User: The target is a DUF3783 domain-containing protein from Clostridium: MLENSKCVLAYKLSDEELEKLKIANLKIVKLEPEMWDMKIKDIIDGFRFEKYKSDMPEEKFIIFNNCESQELHKIISLVRSEIKGGILATVTPTTREWTLEFLLKHLIRERDFMSRN

The starting minibinder is: SAEAVKAIIEEAEKRLEAVAEKWDEDLSDKEKDRIFDKLLKIANEKINELEGSKDPSIKKARKMIEFIKESLKEERKEGRAPNPDITNIDLLQ

In silico complex, binder last:
């Protein structure tokens, strides 16, 4: 097993895309819409709730936790060559405290803000 | 260049993180407000330092810091912990 907290959080990736992530030798945590009310830190630690919610984002997200800078650059290059679309992000001490729903919606706002002239 | 954007953002985030880590849920409203005042001051200073440049990388970095500033305003309004970081790493490519 790799480092205890090093992982990649993957939302709405296909099975084929998830297989491509496995060659990065990282623990993959599959994010589900039912986790919307869970804090990121609790999802990383393996705690699971199931609550239905239908208005979660439909886009792909790949979120890296506790990856070193050099390793992260290699993985980003792999993702961009093999997986189309999606938002790539890192987990920080602040975002660890957010719910999945809040984080994903924040990432969409961040991208949309950068798109404005 | 992407290297220039990254360097600018990492420097700004380091300064903001140092202040943000003083925030605590148990602080008084006045103390929390003071922390946000300092964060917004740092963000504004950095935005002003980058103002006027025609370099696309510097313009991008300024816009990223402007997003941090807007996020800080929302966090202050809602009483949440400040987020001193850009979380979308595509922006650094």
């Amino acid at each position: 097993m790799l480092e205890n907290s090093k992982c990649v959080l993957a939302y709405k990736l296909s099975d084929e895309e998830l297989e491509k992530l496995k060659i990065a030798n990282l623990k993959i945590v599959k994010l589900e819409p039912e986790m919307w009310d869970m804090k990121i830190k609790d999802i990383i630690d393996g705690f699971r709730f199931e609550k239905y919610k239908s208005d979660m984002p439909e886009e792909k997200f790949i979120i890296f936790n506790n990856c070193e800078s050099q390793e992260l650059h290699k993985i980003i290059s792999l993702v961009r060559s093999e997986i189309k679309g999606g938002i790539l992000a890192t987990v920080t001490p602040t975002t660890r405290e957010w719910t999945l729903e809040f984080l994903l919606k924040h990432l969409i706002r961040e991208r949309d803000f950068m798109s404005r002239n | 260049s992407a290297e220039a954007v990254k360097a600018i953002i990492e420097e700004a985030e380091k300064r903001l993180e140092a202040v943000a880590e003083k925030w605590d849920e148990d602080l008084s409203d006045k103390e929390k407000d003071r922390i946000f005042d300092k964060l917004l001051k740092i963000a504004n200073e950095k935005i002003n330092e980058l103002e006027g440049s025609k370099d696309p990388s510097i313009k991008k970095a300024r816009k990223m810091i402007e997003f941090i500033k807007e996020s800080l305003k929302e966090e202050r309004k809602e009483g949440r912990a400040p987020n001193p970081d850009i979380t979308n790493i595509d922006l650094l490519q």

Where do they meet?

Reply: The binder's third helix lies against the target helix spanning His106 to Met114. The following binder loop pairs backbones with the target's Leu88 to Thr90 strand. All structures and binding outcomes here are computational predictions, not measurements.

User: What does Phe67Tyr/Asp85His do to the binder?

Reply: Helical Phe67 packs against target His106, Arg109, Glu110 and Phe113, while loop residue Asp85 grazes target Thr92 and Glu110. The pair is predicted to be deleterious. Tyr67 keeps the same partners and His85 only brushes Glu110, so the contacts offer little explanation.

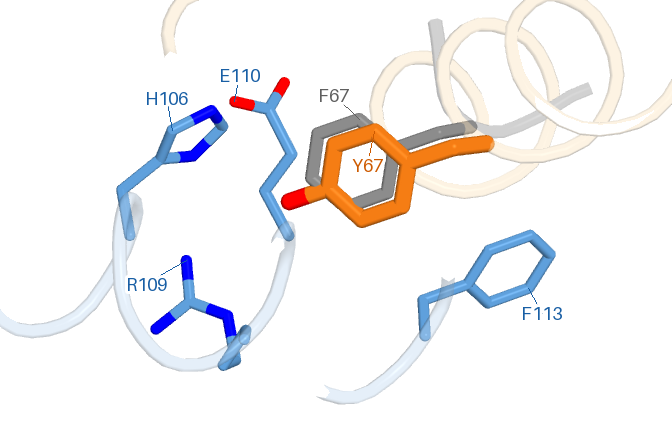
Phe67Tyr beside target His106, Arg109, Glu110 and Phe113, with the old side chain gray, the new orange and target residues blue. Here and below, any dashes link polar atoms that lie close in one sampled model; some don't hold up in repeat predictions, and the text doesn't count them.

User: And Thr87Met?

Reply: This loop threonine touches target Leu107 and makes backbone hydrogen bonds to Thr90 and Glu110. The calculation favors the mutation, making this the parent sequence. Methionine keeps those contacts and adds target Thr92 and Thr95, probably because its long, flexible side chain fills more space.

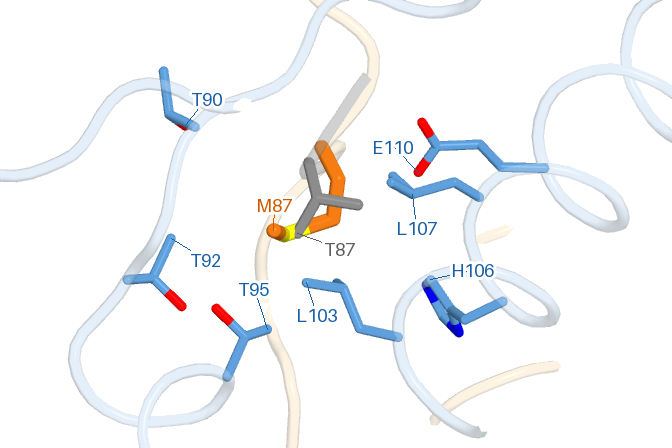
Thr87Met among target Thr90, Thr92, Thr95 and Leu107.

User: What about Lys63Tyr/Leu91Ile?

Reply: Helical Lys63 packs on target Phe113 and Met114 and hydrogen-bonds to their backbone and that of Arg116. Loop residue Leu91 touches target Glu110 and Met114. The variant is strongly disfavored, with no reliable binding mode predicted. Tyrosine may be unable to replace lysine's bonds at the target helix's end, though neither mutation is isolated.

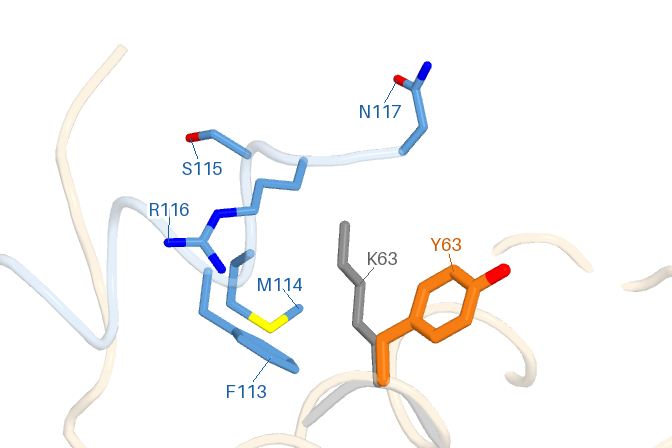
Lys63Tyr laid onto the parent's pose, near target Phe113, Met114 and Arg116.

User: How does Met87Leu/Asp90Val fare?

Reply: Met87 contacts target Thr92, Thr95 and Leu107, and Asp90, in the same loop, forms a salt bridge with target Arg80. The prediction is strongly deleterious. The binder shifts, Leu87 only skims target Thr92 and Glu110, and Val90 settles against Ile76 and Ala89. Losing both methionine's packing and the charge pair plausibly explains it.

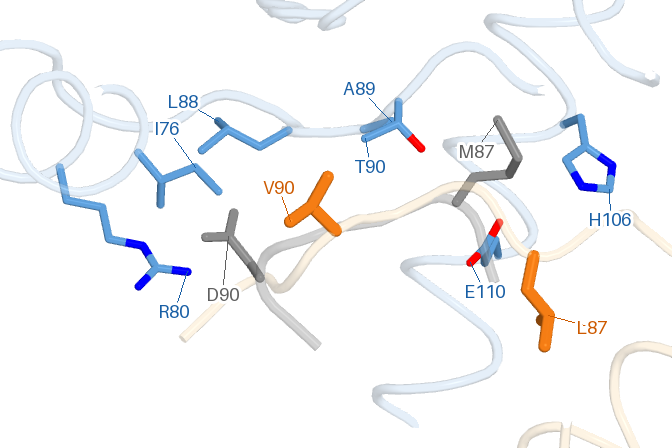
Met87Leu/Asp90Val near target Ile76, Arg80, Ala89 and Glu110.

User: And Asp90Ser alone?

Reply: This replaces just the partner of target Arg80, and the calculation disfavors it. Ser90 hydrogen-bonds to target Glu110 in a shifted pose, where binder Met87 loses Thr95 and Leu107. The salt bridge may hold the loop in register.

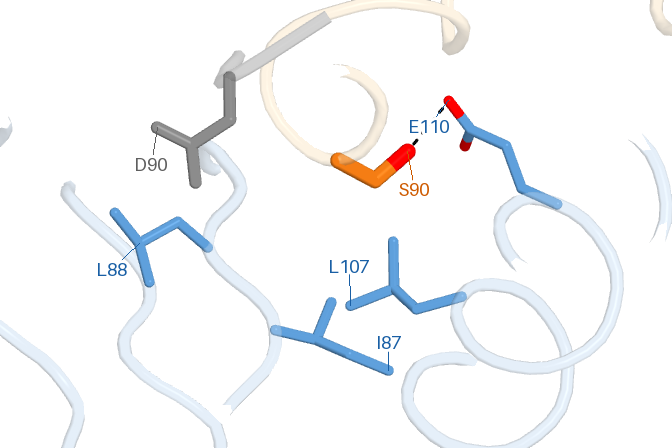
Asp90Ser near target Leu88 and Glu110, with the old binder laid onto the new pose.

User: What happens with Pro82Tyr/Ile89Asn?

Reply: Both are loop positions. Pro82's backbone bonds to target Thr94, while Ile89 packs against target Phe64, Ile76 and the strand. The combination is predicted to be highly deleterious, leaving no dependable pose. Polar asparagine probably suits that hydrophobic patch poorly, but losing proline's rigidity could also matter.

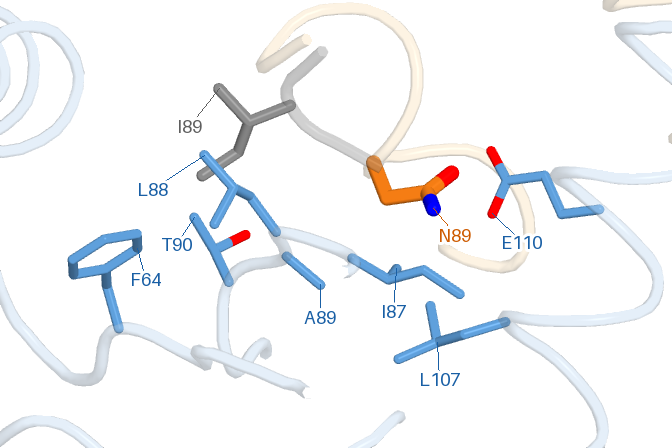
Ile89Asn near target Phe64, Leu88, Ala89 and Thr90.

User: What about Ser71Pro/Leu91Ile?

Reply: Ser71, in the third helix, lightly touches target His106, and Leu91 rests on target Glu110 and Met114. The calculation strongly disfavors the pair and finds no convincing complex. Proline may disrupt the helix, although Ile91 could contribute.

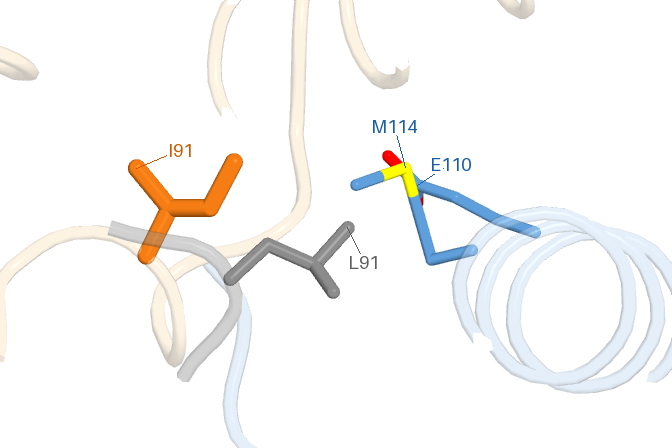
Leu91Ile beside target Glu110 and Met114.

User: And Asn83Thr/Leu91Ile?

Reply: Loop residue Asn83 lies against target Trp98, and Leu91 against Glu110 and Met114. This variant is predicted to be deleterious. Thr83 adds target Thr94 and Ile91 keeps leucine's partners, but binder Met87 loses Leu107, a possible cause. Since a pose survives, Ile91 alone probably doesn't explain the earlier losses of pose.

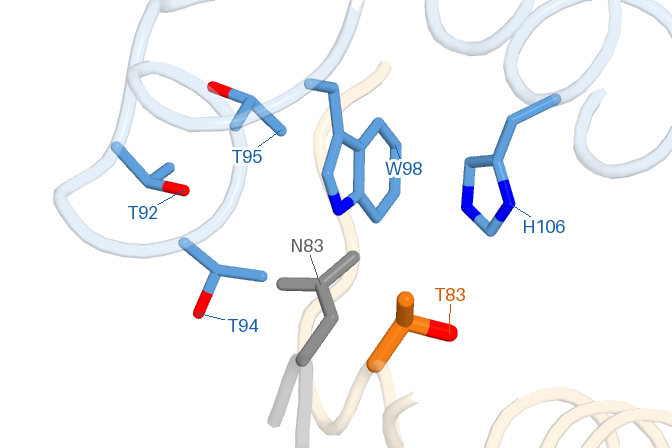
Asn83Thr near target Thr94 and Trp98.

User: How about Lys6Thr/Ile89Val?

Reply: Lys6, in the first helix, has no stable target contact in this parent, while Ile89 occupies the patch around target Phe64 and Ile76. The pair is predicted to be beneficial and becomes the parent sequence. Thr6 makes no lasting contact, and Val89 loses Phe64 but keeps Ile76 and the strand pairing. A smaller hydrophobe may fit more easily, though the credit cannot be assigned.

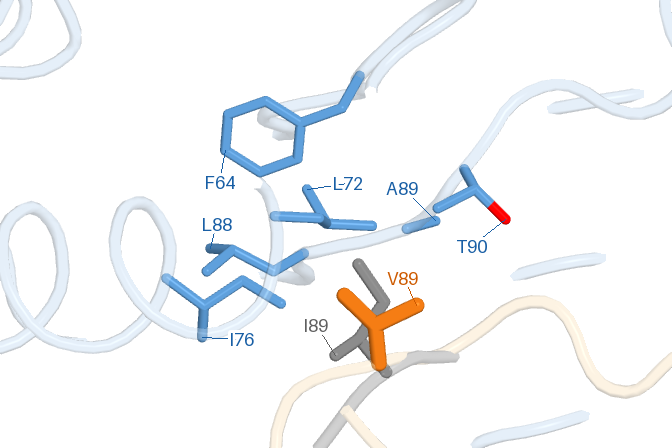
Ile89Val near target Phe64, Ile76 and Leu88.

User: What does Asp24Asn do?

Reply: Asp24 sits in a loop with no persistent target contact. Removing its charge is disfavored by the calculation. Asn24 makes none either, so the contacts leave this unexplained.

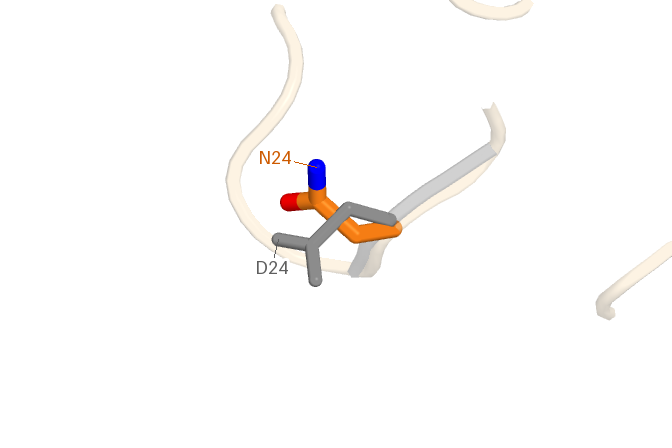
Asp24Asn, with no target residue close enough to draw.

User: And Glu70Leu/Ser71Asp?

Reply: These third-helix residues graze target Phe113 and His106, respectively. The predicted effect is deleterious, even though Leu70 packs on Phe113 and Asp71 forms a salt bridge with target Arg109. Aspartate's poor helix propensity might offset those gains.

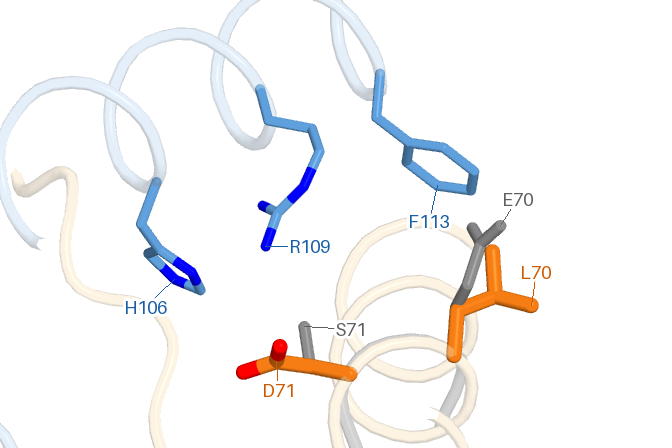
Glu70Leu/Ser71Asp facing target His106, Arg109 and Phe113.

User: What about Met64Leu?

Reply: Met64 packs against target Met114 from the third helix. The calculation strongly disfavors the swap. Leucine still touches Met114, so the contacts hardly account for so large an effect. Its branched shape may fit less well.

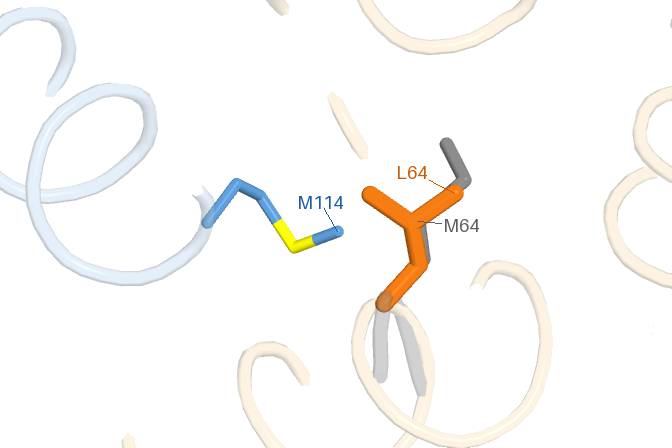
Met64Leu beside target Met114.

User: How does Trp23Tyr/Glu70Ala fare?

Reply: Loop residue Trp23 has no steady target contact, and Glu70 just brushes target Phe113. The variant is favored by the calculation and becomes the parent sequence. Neither new residue holds a target contact, but binder Ser71 now hydrogen-bonds to target His106 and binder Glu74 packs on Phe102. Either mutation might help the helix settle.

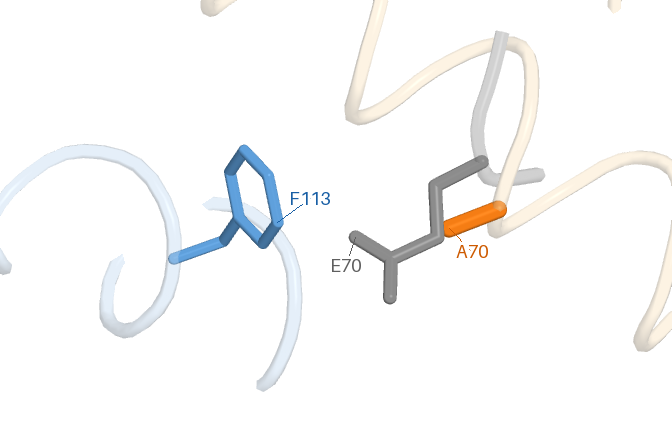
Glu70Ala near target Phe113.

User: And Asn83Asp/Val89Ile?

Reply: Asn83 now touches target Thr95 and Trp98 and hydrogen-bonds to His106, while Val89 contacts target Ile76, Leu88 and Ala89. The pair is predicted to be severely deleterious, with no trustworthy pose. Earlier parents accommodate Ile89, so the new charge at 83 is the likelier cause.

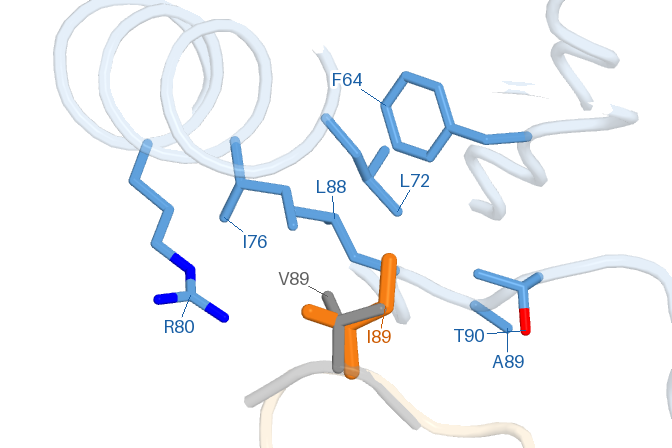
Val89Ile near target Phe64, Ile76 and Leu88.

User: What about Phe67Tyr by itself?

Reply: Phe67 still lies against target His106, Arg109, Glu110 and Phe113. The calculation disfavors the mutation. Tyrosine keeps those partners, but the contacts from binder Ser71 and Glu74 disappear, suggesting that the hydroxyl nudges the helix.

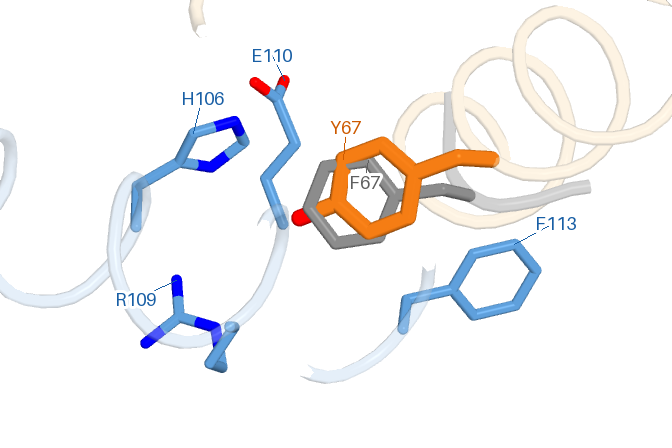
Phe67Tyr among target His106, Arg109, Glu110 and Phe113.

User: And Lys63Glu/Glu66Val?

Reply: Lys63 bonds to the target backbone at Phe113, Met114 and Arg116, and Glu66, a helical turn away, packs on Phe113. The prediction is strongly deleterious, and no credible complex emerges. Glutamate cannot donate hydrogen bonds to carbonyls at a helix's end, a likely cost, though Val66 may share responsibility.

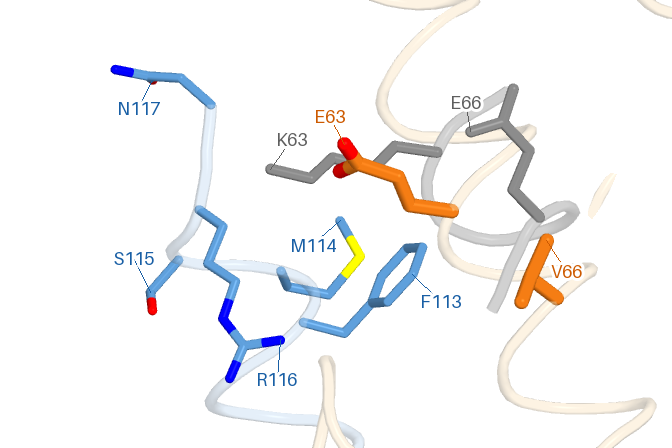
Lys63Glu/Glu66Val laid onto the parent's pose, near target Phe113, Met114 and Arg116.

User: Which design is best overall?

Reply: The one carrying Lys6Thr/Trp23Tyr/Glu70Ala/Thr87Met/Ile89Val, which is strongly favored over the start and has a confidently predicted interface: SAEAVTAIIEEAEKRLEAVAEKYDEDLSDKEKDRIFDKLLKIANEKINELEGSKDPSIKKARKMIEFIKASLKEERKEGRAPNPDIMNVDLLQ

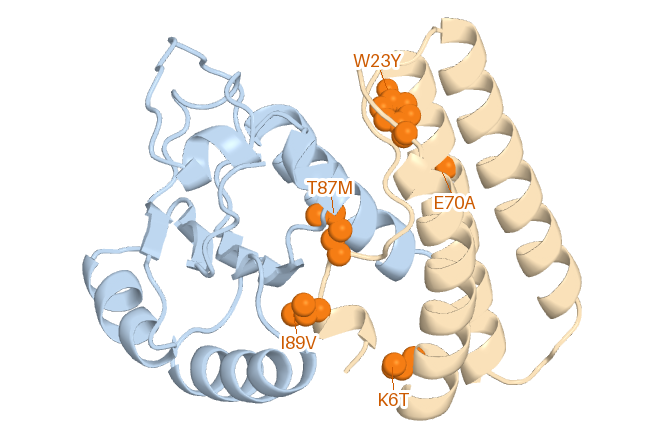
The final complex, with the target pale blue, the binder pale orange and the changed side chains as orange spheres.

User: What does this target want from a binder?

Reply: On the binder's helix, the predictions favor methionine at 64 against target Met114, and phenylalanine at 67 against the face running from His106 to Phe113. In the loop, they favor a long, flexible hydrophobe at 87 reaching target Thr95 and Leu107, and aspartate at 90 pairing with target Arg80.

Evidence from paired mutations is less certain, but points to lysine at 63 for the target helix's end, asparagine at 83 beside target Trp98 and His106, and a compact hydrophobe at 89 against target Ile76 and the strand.

The calculation argues against leucine at 64, tyrosine at 67 and losing the charge at 90. More tentatively, it disfavors proline in the contacting helix, an acid at 63 or 83, and a polar side chain at 89.